The target is DNA topoisomerase I from the Terrabacteria group, possibly a single domain of it: MKKNVERADKEMEKIEIKDEPAGIDCDLCGAPMVFKMGKYGKFLACSRFPDCRNTKPIVKEIGVTCPKCNEGQVIERKSKKKRIFYGCDRYPACDYVSWDKPIARPCPKCNEKALVEKKLKKGVQIQCTNCDYKEQPQQ

The starting binder is a nanobody, numbered sequentially along its chain: EVQLVESGGGLVQPGRSLTLSCAASGSTFDDYLMGWYRQAPGKQRELVAAIDYLGINYADSVKGRFTISRDNAKNSIYLQMNSLRPEDTALYYCARPYDEPSPKFYWGQGTQVTVSS

Predicted starting complex, target first:
Amino acid sequence: MKKNVERADKEMEKIEIKDEPAGIDCDLCGAPMVFKMGKYGKFLACSRFPDCRNTKPIVKEIGVTCPKCNEGQVIERKSKKKRIFYGCDRYPACDYVSWDKPIARPCPKCNEKALVEKKLKKGVQIQCTNCDYKEQPQQ
Amino acid sequence: EVQLVESGGGLVQPGRSLTLSCAASGSTFDDYLMGWYRQAPGKQRELVAAIDYLGINYADSVKGRFTISRDNAKNSIYLQMNSLRPEDTALYYCARPYDEPSPKFYWGQGTQVTVSS
């Protein structure tokens, strides 16, 4: 965890960036988790740092059950290179990842795999990851 | 090419401790995800613990007993295993994805941990 960049050697209360509560508890020690800013952006940290060094990413669920494991939820993440991708919230226990946004319905043609939104130069297209089915997104 | 070499396994009695090490060589990057997996006979390989630039993740069965740590200067990760149980008996593998994100992983050869009287 990065230290506060402001030193505590001044006598008066400075403008300190107090840690904002995240509304969830640490799954290692049970103390509240708080938001922190780090090298790769905002993340969750245990409020008992450094006694508990638990940290978690801030995740954005997209309302899709993981199509590979059927247990996890698909989340939107940024790679280290800042490119958006989608992965199972159980990653790396489940290795599902996708550059295209999955959709919470099976392909109507083959019924084998989930559909994805694929970003094209001409716009967004919904397509199957298994067969040649395609459709246009509804607005 | 990334190579991963595990060490530190062995035979121990229940309740004892072991520390596993995994040294990475080749093209490695700071803050890459790395993890420990294990596979018991007749079972599928399962995640034990993972560490990356955003946090640490533990399997429920090892929370509070196992601790993953990282030393970027040595390109290494460690797994401190305390209060070992017979159910922890498995071949322990170190792994790292090819890239972020990637469904493909580099794997080590594994180090055997046996917890028995």

All structures and binding effects here come from computation rather than measurement.

Will Tyr53Leu + Gly55Ser + Ser102Leu let the binder engage the target more strongly? No, far less strongly, by prediction, so the starting design remains the parent sequence, the best so far. In the binder's CDR2, Tyr53 rests against target Tyr40 and Lys80 and hydrogen-bonds to the Lys78 backbone, while Gly55 grazes target Thr55 and Lys56. In CDR3, the Ser102 backbone hydrogen-bonds to target Tyr91. The variant cannot be placed reliably, so losing the tyrosine's ring and hydroxyl is only a plausible cause.

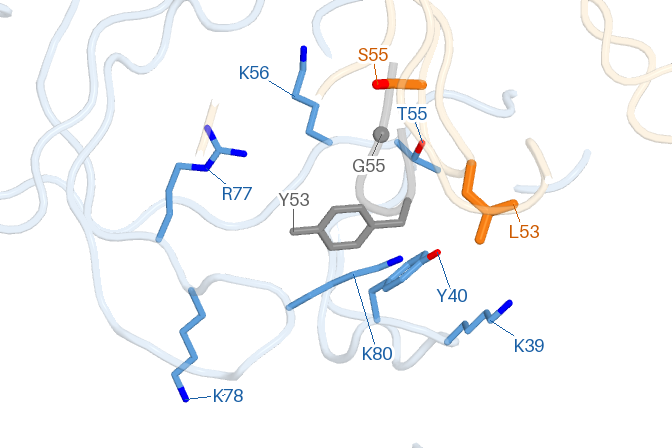
Tyr53Leu and Gly55Ser near target Tyr40, Thr55 and Lys80, with old side chains gray, new ones orange and target residues blue. The close-ups each come from a single predicted structure, whose polar contacts are dashed; only those that persist from model to model count as bonds in the text.

Would dropping Tyr32Phe + Tyr53Gly from a test panel mean missing a better binder? No, predicted binding declines. Binder Tyr32, in CDR1, only brushes target Lys80, whereas glycine at 53 removes the whole side chain that lay against target Tyr40 and Lys80. That seems the costlier loss, though no dependable complex emerges to confirm it.

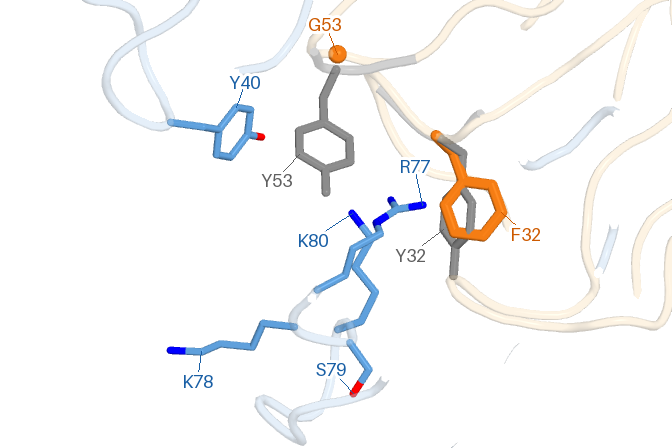
Tyr53Gly and Tyr32Phe near target Tyr40, Lys78 and Lys80.

If we introduce Asp31Phe + Leu54Met, should we expect the binder to improve? No, expect a large decline. Binder Asp31 forms a salt bridge with target Lys39 and a hydrogen bond with target Tyr40, neither of which a phenylalanine side chain can make. Methionine puts a more flexible chain where binder Leu54 meets target Pro57. The new contacts are uncertain, but the missing carboxylate is a reasonable suspect.

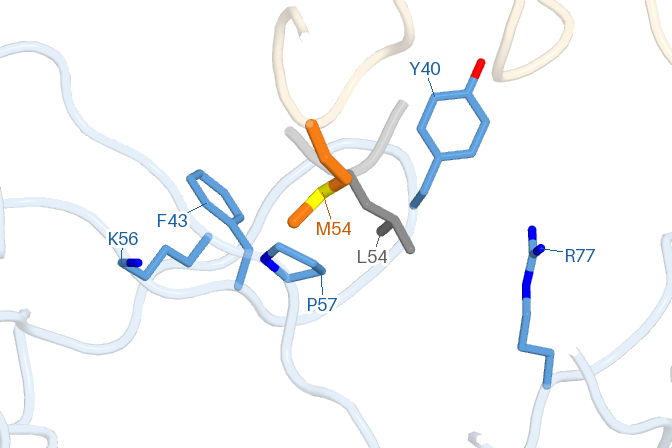
Leu54Met near target Phe43, Lys56 and Pro57.

Does the Tyr53Ile + Leu54Ile variant bind better or worse than the parent sequence? Worse; predicted binding drops. Isoleucine keeps binder position 53 hydrophobic but lacks the flat ring that meets target Tyr40 and Lys80. At 54, beside target Pro57, it moves the side chain's branch closer to the backbone. The variant has no trustworthy placement, and this step cannot separate the two effects.

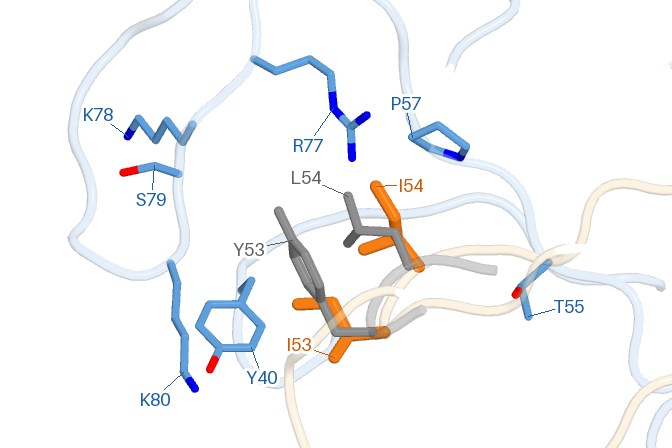
Leu54Ile and Tyr53Ile near target Tyr40, Pro57 and Lys80.

Would Leu54Ile + Glu100Asp compromise the binder's hold on the target? Unlikely; the hold is predicted to tighten, and both mutations enter the parent sequence. Binder Ile54 keeps the backbone hydrogen bond to target Thr55 and the contact with Pro57, and now also nestles against target Phe43, Thr55 and Lys56. The shorter Asp100 still touches target Lys80 but gives up the bond to its backbone and the contact with target Ser79.

Elsewhere, binder Phe105 gains contact with target Asp95, while binder Tyr53, Tyr58 and Lys63 lose their links to target Lys78, Leu28 and Asp27, respectively. A snugger fit at 54 may outweigh these losses, although neither mutation is tested alone. The result also points to Tyr53Ile as the likelier problem in the previous step.

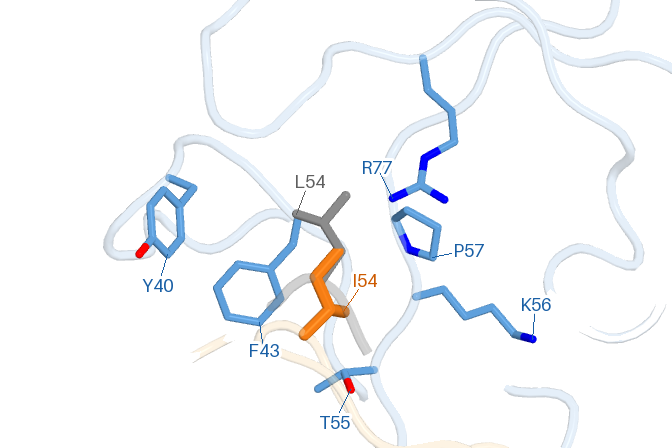
Leu54Ile near target Phe43, Thr55, Lys56 and Pro57.

Will Leu33Ile + Asp99Ser + Ser102Thr let the binder engage the target more strongly? No, binding is computed to be much weaker. Binder Asp99 forms a salt bridge with target Lys81, which neutral serine cannot replace. Binder Leu33 lies against target Tyr91 and Pro92, and the Ser102 backbone bonds to that same tyrosine. Branching near the backbone could disturb both, but the variant yields no reliable structure to check.

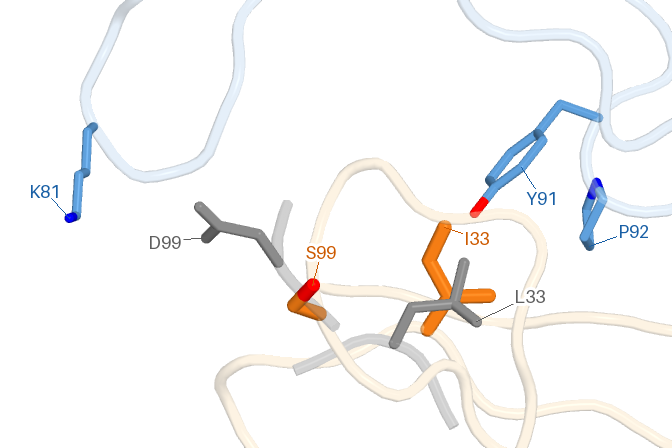
Leu33Ile and Asp99Ser near target Lys81, Tyr91 and Pro92.

Would leaving out Tyr53Phe + Ile54Leu + Ser102Pro mean missing a better binder? No, predicted binding falls steeply. Binder position 53 keeps a ring for target Tyr40 and Lys80 but loses its hydroxyl, and 54 returns to the leucine that touched less of the target. Proline at 102 removes the backbone NH and constrains the loop where it bonds to target Tyr91. With the binding geometry unresolved, any of these could contribute.

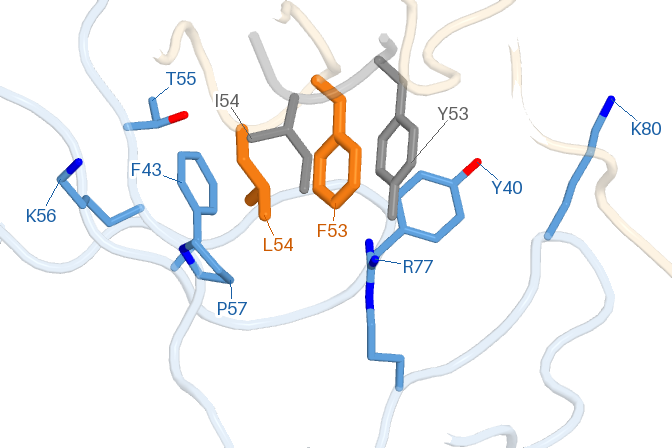
Ile54Leu and Tyr53Phe near target Tyr40, Phe43, Pro57 and Lys80.

Should we expect improvement from Pro97Asp + Ser102Thr? No, expect a sharp decline. Binder Pro97 only skims target Tyr91, so its direct contact explains little. Its rigid ring may instead shape CDR3 so that the Ser102 backbone can reach that tyrosine, and threonine could also upset the arrangement. This remains inference, since the variant finds no convincing position on the target.

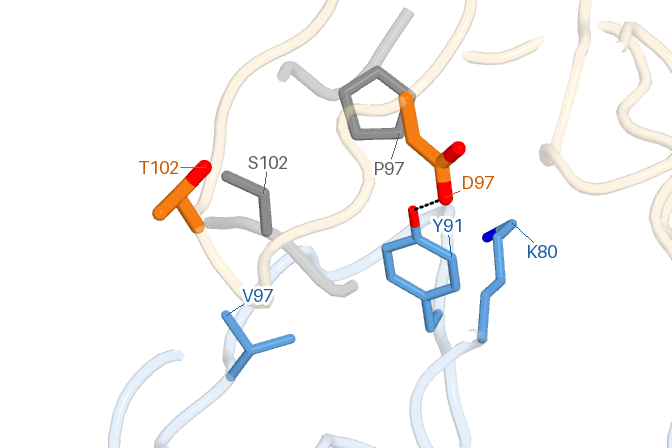
Pro97Asp and Ser102Thr near target Lys80, Tyr91 and Val97.

Before ordering Ile54Thr + Ser102Ile, should we expect better or worse binding than the parent sequence offers? Far worse, according to the prediction. Threonine keeps the branching of binder Ile54 but offers less hydrophobic surface to target Phe43 and Pro57. Isoleucine adds bulk at 102, where the binder's backbone approaches target Tyr91. Either could hurt, and the resulting contacts cannot be assigned.

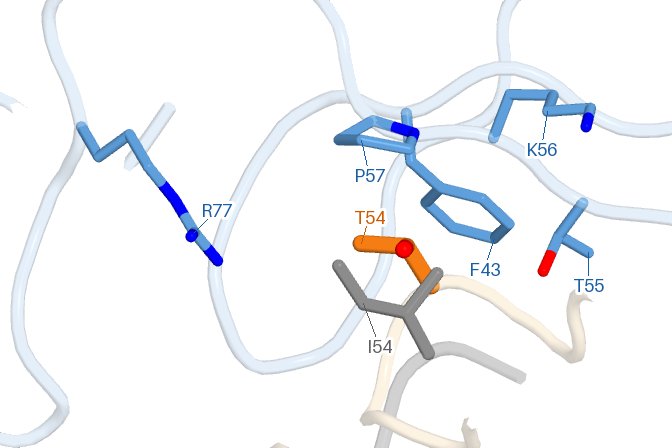
Ile54Thr near target Phe43, Thr55 and Pro57.

Would Tyr32Gln + Asp100Trp compromise the binder's hold? Yes, it is predicted to loosen greatly. Both binder positions adjoin target Lys80, Tyr32 lightly and Asp100 more closely. A small acid suits a lysine neighbour, so a bulky, neutral tryptophan may sacrifice attraction and crowd the loop. No credible complex is available to distinguish that from losing the ring at 32.

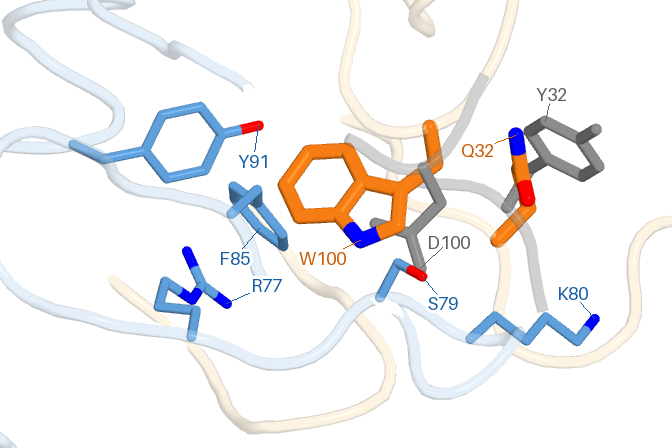
Asp100Trp and Tyr32Gln near target Ser79, Lys80 and Phe85.

Will Tyr32Asp + Pro103His let the binder engage the target more strongly? No, far less strongly in the prediction. Binder Asp32 turns a glancing contact with target Lys80 into a salt bridge, but His103 loses the proline's contact with target Val97, and the binder shifts. Its Pro97 now meets target Pro92, and its Tyr98 reaches target Tyr91 and Val97. Meanwhile, binder Asp31 lets go of target Tyr40, and binder Tyr53 leaves target Lys80. The new contacts apparently fail to repay those lost.

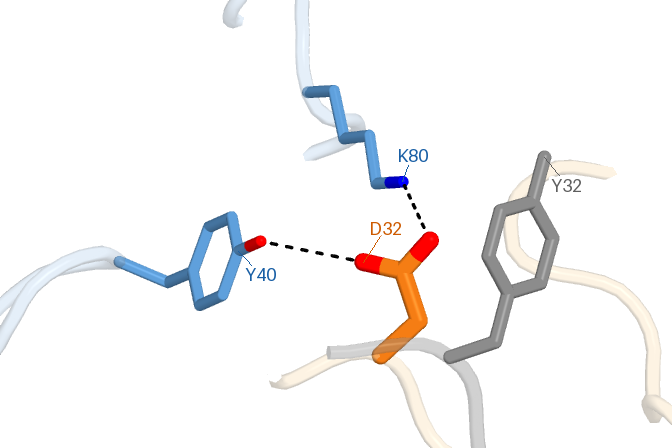
Tyr32Asp near target Tyr40 and Lys80.

If Asp31Asn + Leu33His + Phe105Leu is cut from the panel, is a better binder lost? No, computed binding declines greatly. Asparagine at binder position 31 can still hydrogen-bond but has no charge to pair with target Lys39. Binder Leu33 and Phe105 both cover target Tyr91 and Pro92, a patch that polar histidine and smaller leucine may suit poorly. The variant's placement is too uncertain to divide the blame.

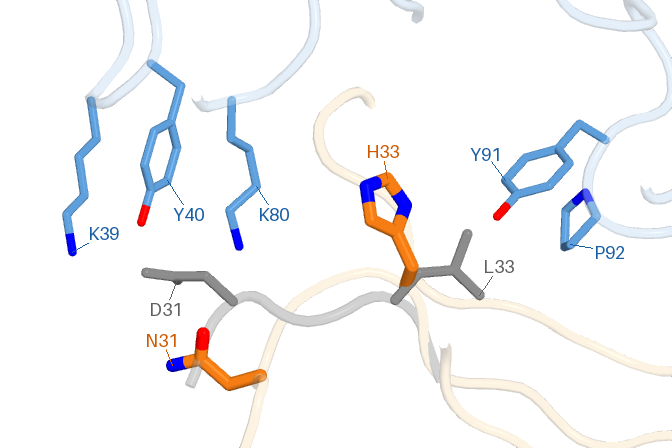
Leu33His and Asp31Asn, laid onto the parent sequence's pose, near target Lys39, Tyr40, Tyr91 and Pro92.

If we introduce Ile54Tyr + Ser102Trp, should the binder improve? No, expect much weaker binding. Large aromatic groups arrive where binder Ile54 already fits against target Phe43 and Thr55 to Pro57, and where the Ser102 backbone bonds to target Tyr91. Crowding is a sensible guess, though no well-defined complex demonstrates it.

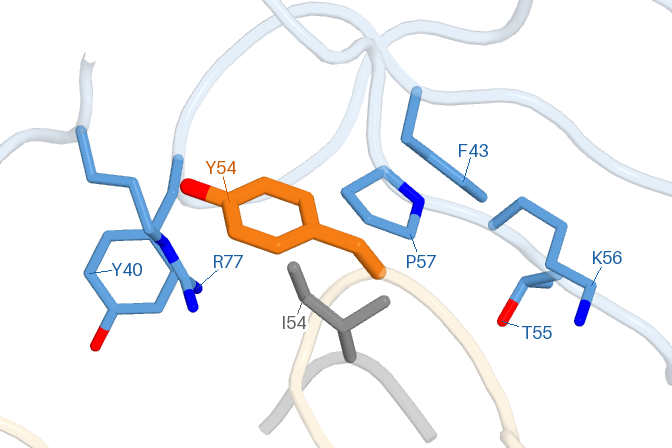
Ile54Tyr near target Tyr40, Phe43 and Pro57.

Does Asp100Asn + Pro103Tyr bind better or worse than the parent sequence? Much worse, as modelled. Binder position 100 loses its negative charge beside target Lys80, and 103 loses the compact ring that sits on target Val97. The new contacts are unknown, but both steps that replace Pro103 fare badly, suggesting that its fit or stiffness matters.

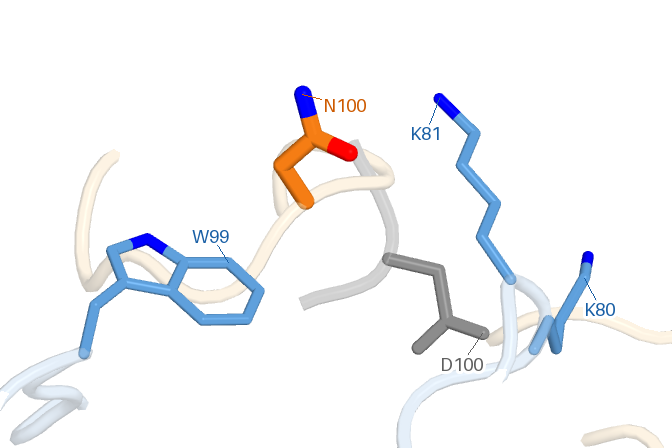
Asp100Asn, laid onto the parent sequence's pose, near target Lys80, Lys81 and Trp99.

Would Phe29Thr + Tyr32Trp + Asn57Ile compromise the binder's hold? Unlikely; the predicted hold tightens, and all three mutations are carried forward. Binder position 29 has no lasting target contact before or after, and Trp32 grazes target Lys80 as tyrosine did. Binder Ile57 gains a faint touch on target Tyr91 and Pro92, while Phe105 loses target Asp95. These contacts do not explain the gain, and no single mutation can take the credit.

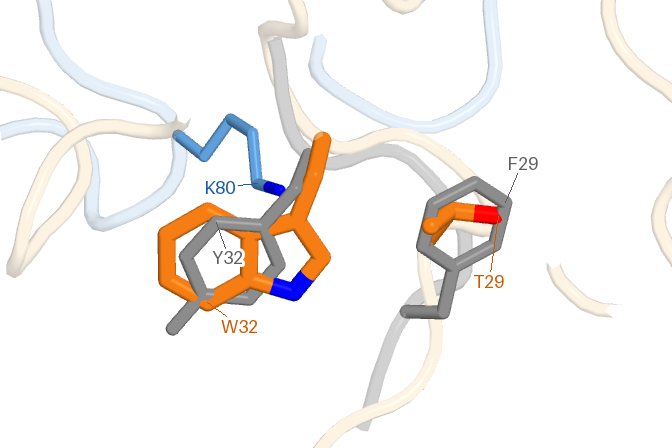
Tyr32Trp and Phe29Thr, shown with target Lys80.

The best design overall carries Phe29Thr + Tyr32Trp + Leu54Ile + Asn57Ile + Glu100Asp and is predicted to bind far better than the start, with moderate confidence in its modelled interface: EVQLVESGGGLVQPGRSLTLSCAASGSTTDDWLMGWYRQAPGKQRELVAAIDYIGIIYADSVKGRFTISRDNAKNSIYLQMNSLRPEDTALYYCARPYDDPSPKFYWGQGTQVTVSS

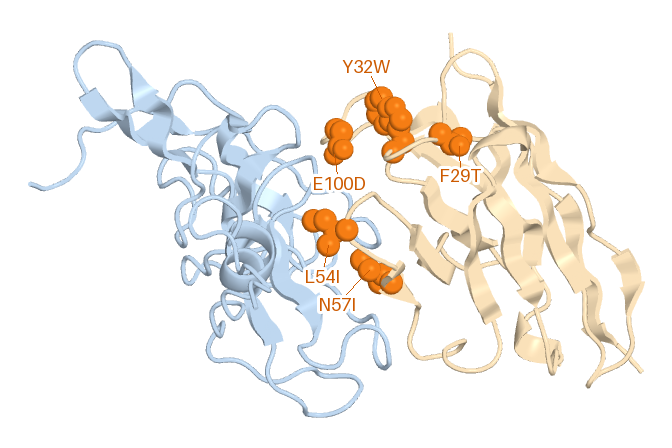
The whole final complex, with the target pale blue, the binder pale orange and side chains that differ from the start as orange spheres.

What does this target want from a binder? The predictions favor acids facing its lysines: in the final model, binder Asp31, Asp99 and Asp100 pair with target Lys39, Lys81 and Lys80, respectively. They favor tyrosine at binder position 53, against target Tyr40 and Lys80, and a medium-sized, branched hydrophobic residue, isoleucine, at 54, along target Thr55 to Pro57.

Around target Tyr91 and Pro92, the favored design offers nonpolar Leu33, Leu47, Ala50 and Phe105, with hydrogen bonds from Tyr37 and the backbone of a small Ser102. Its Pro101 rests on target Phe85, Val97 and Trp99, and its Pro103 also meets Val97.

The predictions argue against neutralizing those acids, replacing binder Tyr53, enlarging Ser102, exchanging Pro97 or Pro103, or gaining a salt bridge at the expense of the existing fit. Because every step combines mutations, these preferences for individual positions remain inferences.